The target was a DUF503 domain-containing protein from Tissierellia, possibly a single domain of it.

Target sequence: MRVIAVNIIFRLYEVFSLKEKRSIKRKVIERIKNKFNISIAETGSMDSLTTLEISFSAVSNDYKHLDEIYQNVINFIESNFMLEIVDVQKEFL

Starting nanobody sequence: QLQLVESGGGLVQAGGSMRLSCAASRNIVDLIVGWHRQAPGKQRELVAKIRGDKAHYADSVKGRFTISRDNTKNTVYLQMNSLKVEDTAVYYCAADRKVYDGLYWGQGTQVTVSS

This is the structural model for those sequences.
């Protein structure tokens, strides 16, 4: 059993309330969850208006498959949202 | 719907400059507009975006690229200076349908920076 864990930090621009941030977060998480078989949630920076921190995980028996899931999720984000990824940390467990 | 058409790409020597244009089929004043790029074998990445008068840039292009818009012409520009071989990519114009609701995309224009 192999697991990937990924933490992604996005920079937000011109977000002026936590209500607005929650709407952005909900759209991002829902669209990723609908496309990929992964566990995903906001996992930090909850009170920041300039940062959105999202984590996801997946399970497989193959590290190559986990890396493909990782790459496909990153590609999906860059193709579907005008969000800047400023940091990505991934770990195989 | 909204159509975006890029122009101005081509071949340029390293250290050179190039200006990309993106013509929109209707008014874009209330949208976030920007540029993404995709190099061969790489993920598409945000290069620059502008909302109102506020521009933001990826770290890899800060100080070299400038995004601007002319709302009277419904046109977005990307001025690219001090070009490097690693800037070689297909550049896509993008506009946010509704703040963070999805993107309209152009067809892309190739930029090739020769060494």
């Amino acid at each position: 059993m192999r697991v990937i864990a990924v933490n992604i930090i996005f920079r937000l621009y011109e977000v002026f309330s936590l209500k607005e941030k929650r709407s952005i977060k909900r759209k991002v998480i829902e669209r990723i969850k609908n496309k990929f078989n992964i566990s995903i949630a906001e996992t930090g920076s909850m009170d920041s208006l300039t940062t959105l921190e999202i984590s996801f995980s997946a399970v497989s028996n193959d590290y190559k498959h986990l890396d493909e899931i990782y790459q496909n999720v990153i590609n999906f984000i860059e193709s579907n949202f005008m969000l800047e990824i400023v940091d990505v940390q991934k770990e195989f467990l | 719907q909204l159509q975006l058409v890029e122009s101005g790409g081509g071949l340029v020597q390293a250290g050179g400059s190039m200006r990309l244009s993106c013509a929109a089929s209707r008014n874009i004043v209330d949208l976030i507009v920007g540029w993404h790029r995709q190099a061969p074998g790489k993920q598409r990445e945000l290069v620059a975006k502008i909302r109102g008068d506020k521009a933001h840039y990826a770290d890899s292009v800060k100080g070299r690229f400038t995004i601007s818009r002319d709302n009277t012409k419904n046109t977005v520009y990307l001025q690219m200076n001090s070009l490097k071989v690693e800037d070689t990519a297909v550049y896509y114009c993008a506009a946010d349908r509704k703040v963070y609701d999805g993107l309209y995309w152009g067809q892309g224009t190739q930029v090739t920076v020769s060494s």

The site on the target comprised two helical stretches, one bearing Ile24, Lys27 and Arg31 and the other running from Gln71 to Asn80, together with the loop from Phe81 to Glu84 and a patch formed by Arg11, Tyr13 and Glu14.

Every structure and binding outcome here came from computation, not experiment. Each mutant was built on the best design so far, the incumbent, and its changes were kept only if it ranked higher.

## Mutant 1: His56Thr

With His56Thr in place, the target was predicted to be engaged worse than by the starting design. In the binder's CDR2, His56 had rested against target Tyr13. The threonine mutant could not be placed reliably, so the loss of ring-to-ring packing was only a plausible explanation.

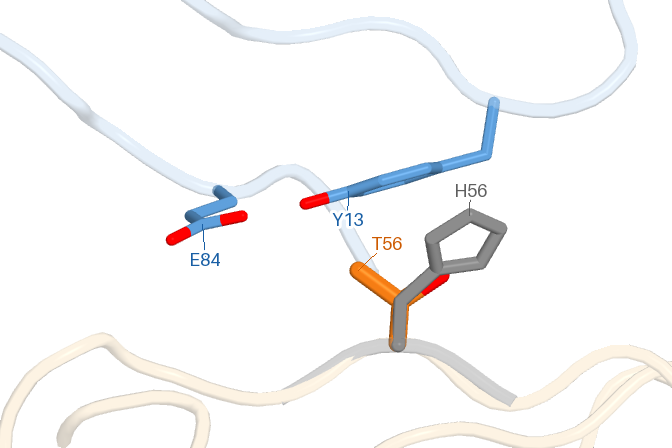
His56Thr laid onto the earlier pose near target Tyr13 and Glu84, with the old side chain gray, the new one orange and target residues blue. Only one of the repeated predictions is pictured each time, with dashes for its possible hydrogen bonds; the text counts only contacts that most of the models share.

## Mutant 2: Asp96Ala

Computed scoring placed Asp96Ala far above the incumbent, which it replaced. This CDR3 position only grazed target Met82, before and after. Elsewhere, binder Leu46 gained packing on target Met82, binder Val99 reached target Ile24, and binder His56 hydrogen-bonded to target Glu14. Removing a charge beside a hydrophobic loop may have let the whole interface settle.

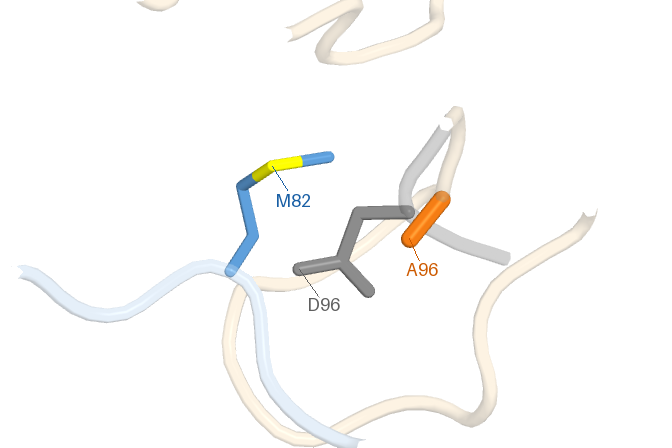
Asp96Ala beside target Met82.

## Mutant 3: Val99Asp

The bottom line on Val99Asp was much poorer predicted binding. In CDR3, Val99 had nestled against target Ile24, Met82 and Leu83, with a main-chain hydrogen bond to that methionine. No dependable pose emerged for the mutant, but a carboxylate would presumably be costly to bury among such nonpolar neighbors.

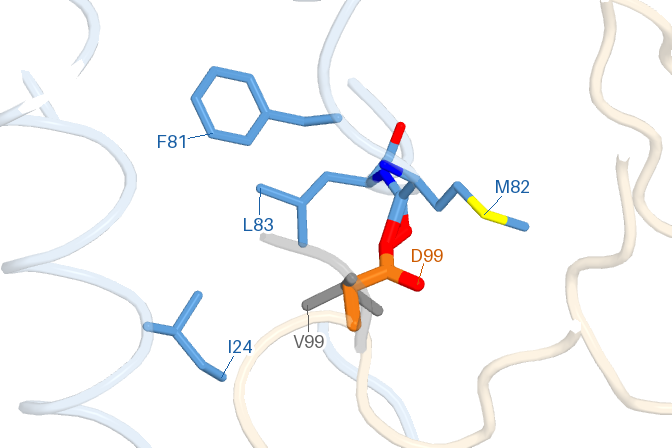
Val99Asp with target Ile24, Phe81, Met82 and Leu83.

## Mutant 4: Lys49Met

Under Lys49Met, modeled binding was far better, and the change was carried forward. The CDR2 lysine had contacted target Tyr13 and Met82, hydrogen-bonding to the latter's backbone; methionine kept only the tyrosine contact. Binder Arg51 gained a salt bridge to target Glu14, and binder Asp59 no longer lay near the like charge of target Glu84. An uncharged chain probably suited this largely nonpolar spot better.

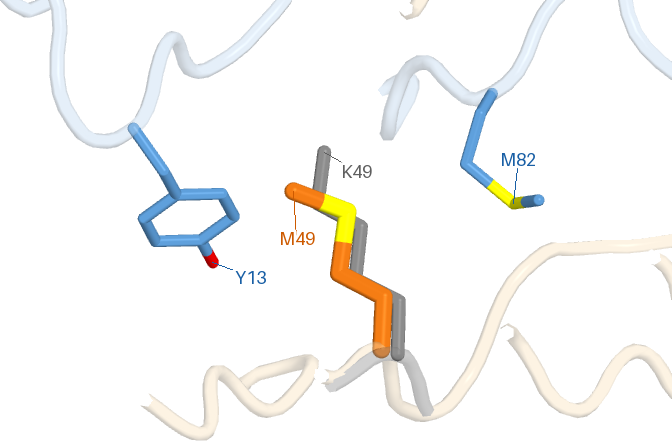
Lys49Met with target Tyr13 and Met82.

## Mutant 5: Leu103Lys

Modeling suggested that, upon Leu103Lys, the binder lost affinity. The CDR3 leucine had lain along target Ser79, Asn80, Phe81 and Met82, whereas lysine made no lasting contact. The salt bridge from binder Arg51 also disappeared. A charged tip likely preferred water to this surface.

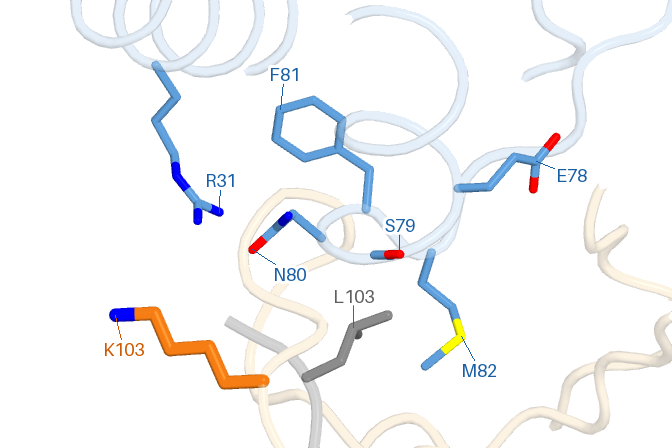
Leu103Lys with target Arg31 and Glu78 through Met82.

## Mutant 6: Met49Tyr

Carrying Met49Tyr, the nanobody was predicted to bind more weakly than the incumbent. The new CDR2 ring touched target Met82 as well as Tyr13, and the framework gained hydrogen bonds to target Glu78. However, binder Asp59 again approached target Glu84. That repulsion, or the ring's bulk, may have outweighed the added contacts.

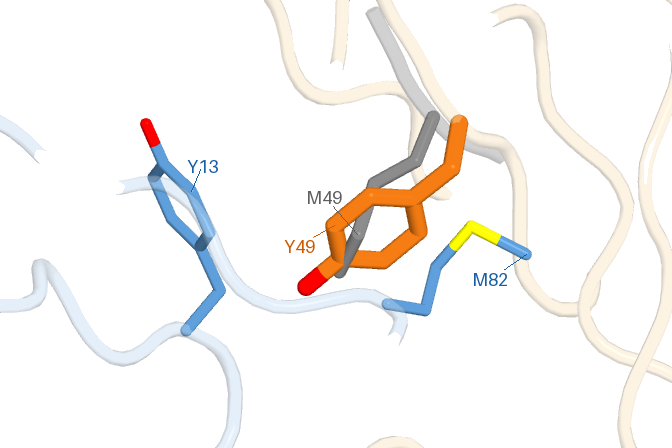
Met49Tyr with target Tyr13 and Met82.

## Mutant 7: His56Met

With His56Met in place, predicted engagement of the target was worse. Methionine still leaned on target Tyr13 but gave up histidine's packing and hydrogen bond with target Glu14, which also lost its salt bridge to binder Arg51. A nonpolar chain seemed a poor match for this polar edge.

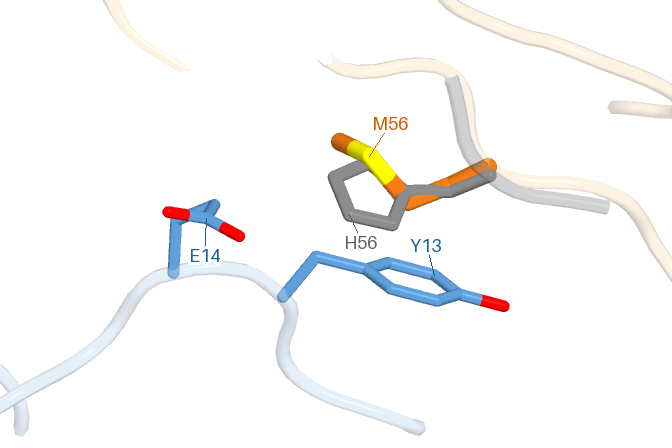
His56Met with target Tyr13 and Glu14.

## Mutant 8: Arg51Gln + Gly102Pro

Computed scoring put Arg51Gln + Gly102Pro above the incumbent, and both changes were kept. In CDR2, glutamine traded the salt bridge with target Glu14 for simple packing. In CDR3, proline settled against target Arg31, which glycine had only brushed, and may also have stiffened the loop. Neither change was tested alone, so the credit could not be divided.

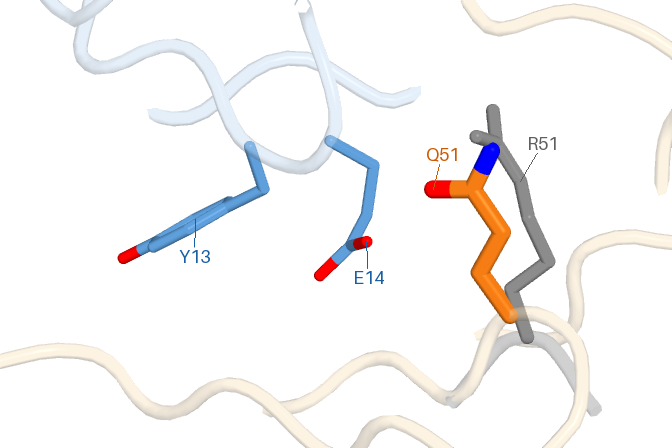
Arg51Gln with target Tyr13 and Glu14.

## Mutant 9: His56Leu

For His56Leu, the verdict was much poorer predicted binding. Leucine touched target Arg11, Tyr13 and Glu84 but could not hydrogen-bond to target Glu14, and binder Leu46 came away from target Met82 and Leu83. A greasy group among charged neighbors may have shifted the binder at the expense of its central packing.

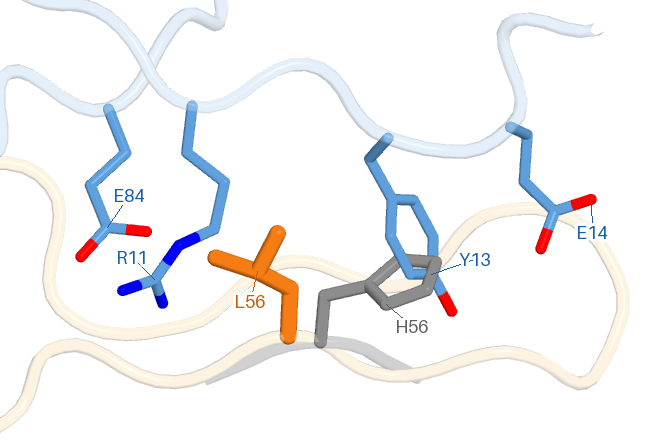
His56Leu with target Arg11, Tyr13, Glu14 and Glu84.

## Mutant 10: His56Asn

Under His56Asn, modeled binding was essentially unaffected, so histidine stayed. Asparagine held the contact with target Tyr13 without the hydrogen bond to target Glu14. That bond therefore looked dispensable. What histidine and asparagine shared, unlike threonine, methionine and leucine, was a flat polar group.

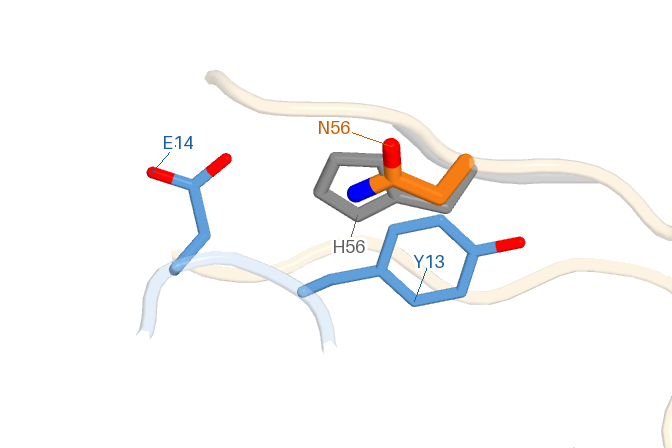
His56Asn with target Tyr13 and Glu14.

## Mutant 11: Tyr57Glu + Tyr100Arg

Modeling indicated that Tyr57Glu + Tyr100Arg cost the binder affinity. CDR2 position 57 hardly reached the target in either form. In CDR3, Tyr100 had covered target Ile24, Lys27 and Phe81, with a backbone hydrogen bond to target Arg31; arginine retained only the lysine contact. Binder Val99 lost packing too. The missing ring at 100 was a likely cause, though it was not isolated.

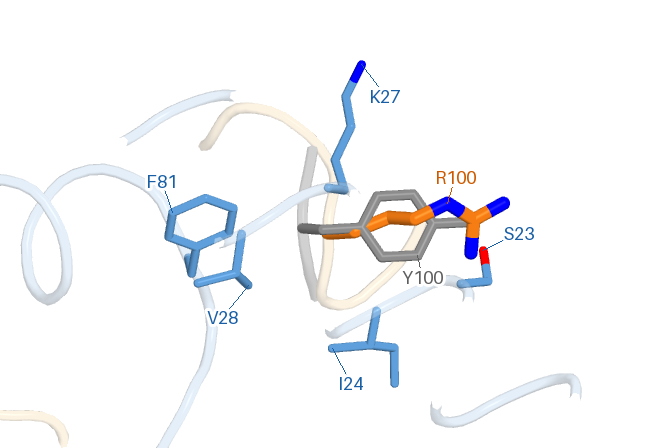
Tyr100Arg with target Ile24, Lys27 and Phe81.

## Mutant 12: Tyr100Trp + Leu103Tyr

Carrying Tyr100Trp + Leu103Tyr, the nanobody was expected to be a far weaker binder than the incumbent. Tryptophan reproduced the contacts of binder Tyr100. Tyrosine at 103 lost leucine's hold on target Asn80, Phe81 and Met82, and framework Trp105 lost its hydrogen bond to target Ser79. This suggested a misfit at 103, without clearing the other change.

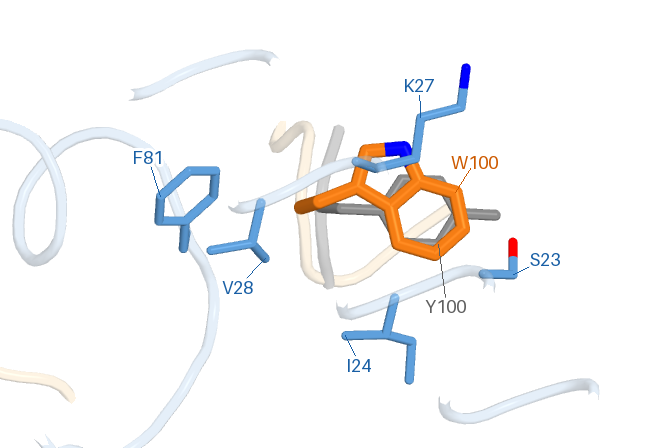
Tyr100Trp with target Ile24, Lys27 and Phe81.

## Mutant 13: Ile32Glu + Tyr100Trp

With Ile32Glu + Tyr100Trp in place, the target was engaged less well in the model. Tryptophan again preserved its position's contacts, although binder Val99 slipped off target Ile24. In CDR1, glutamate scarcely reached target Met82, where isoleucine had packed. A charge beside that methionine was plausibly unfavorable, but either change could have contributed.

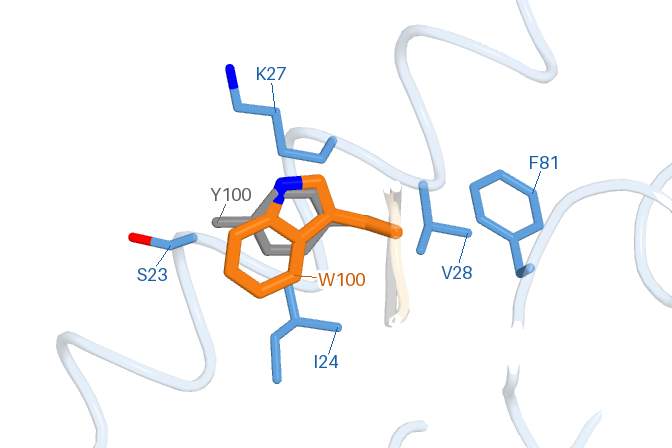
Tyr100Trp near target Ser23, Ile24, Lys27, Val28 and Phe81.

## Mutant 14: Lys54Asn

Computed scoring left Lys54Asn about level with the incumbent, and it was not kept. Both CDR2 side chains touched target Glu14, and asparagine added a hydrogen bond to it. Framework Gln43 meanwhile lost one to target Asn75, so the effects may have canceled.

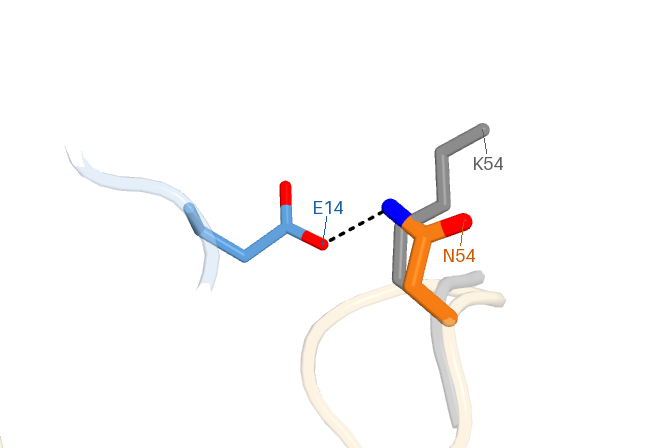
Lys54Asn beside target Glu14.

## Mutant 15: Val99Asp

On this later incumbent, the bottom line on Val99Asp was far poorer predicted binding. Aspartate kept the main-chain hydrogen bond to target Met82 and still touched target Met82 and Leu83, but lost target Ile24. Backbone pairing apparently could not compensate for a charge in this hydrophobic cluster.

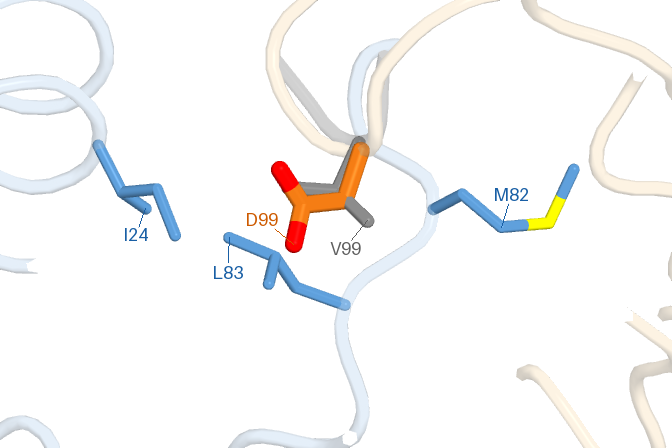
Val99Asp with target Ile24, Met82 and Leu83.

## Mutant 16: Asp101Glu

Under Asp101Glu, predicted binding was about the same, and aspartate stayed. Either acid at this CDR3 position merely skimmed target Arg31 and Asn80, so the extra length seemed to offer nothing.

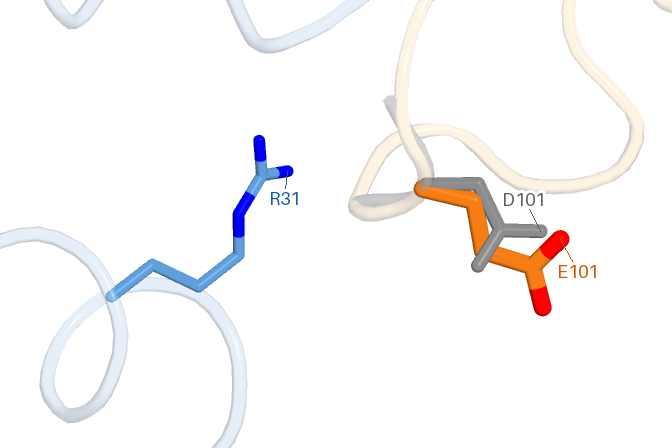
Asp101Glu near target Arg31.

## Mutant 17: Ala58Arg

Modeling suggested that, upon Ala58Arg, the binder roughly retained its affinity, and the incumbent stood. The CDR2 alanine had hardly met target Glu84, whereas arginine lay against it and hydrogen-bonded to the backbone of target Ile85. The contacts did not explain why this brought no gain.

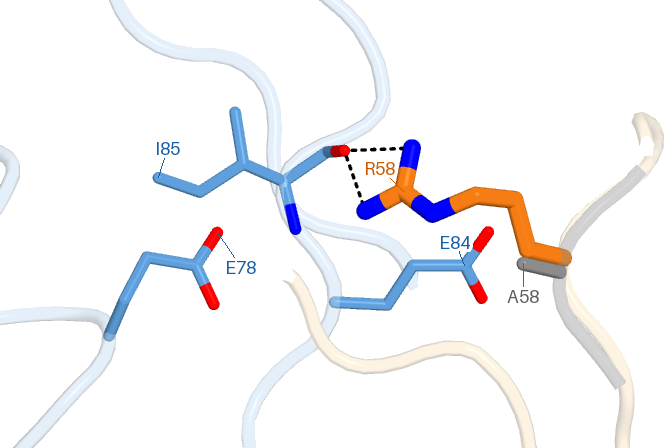
Ala58Arg with target Glu78, Glu84 and Ile85.

## What the predictions favored

The best design was mutant 8, which carried Asp96Ala + Lys49Met + Arg51Gln + Gly102Pro. It ranked far above the start, with a confidently predicted interface.

Final sequence: QLQLVESGGGLVQAGGSMRLSCAASRNIVDLIVGWHRQAPGKQRELVAMIQGDKAHYADSVKGRFTISRDNTKNTVYLQMNSLKVEDTAVYYCAAARKVYDPLYWGQGTQVTVSS

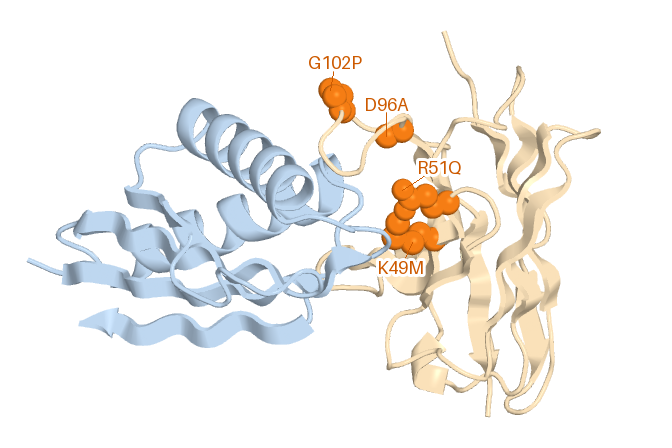
The final complex, with the target pale blue, the binder pale orange and side chains that differ from the start as orange spheres.

The predictions favored a nonpolar surround for target Met82 and its loop, supplied by binder Ile32, Leu46, Met49, Val99 and Leu103, with a small, neutral residue at 96. Binder Tyr100 laid an aromatic ring on target Ile24, Lys27 and Phe81, while framework Gln43 and Trp105 met the helix preceding the loop. Beside target Tyr13 and Glu14, binder position 56 did best with histidine or asparagine. Binder Gln51 and Pro102 were favored as a pair, and positions 54, 58 and 101 tolerated the changes tried.

The binder features to avoid, by these predictions, were charge at 49, 96, 99 or 103, tyrosine at 49 and possibly 103, and threonine or a hydrophobic chain at 56. Matching the local chemistry appeared to matter more than adding contacts.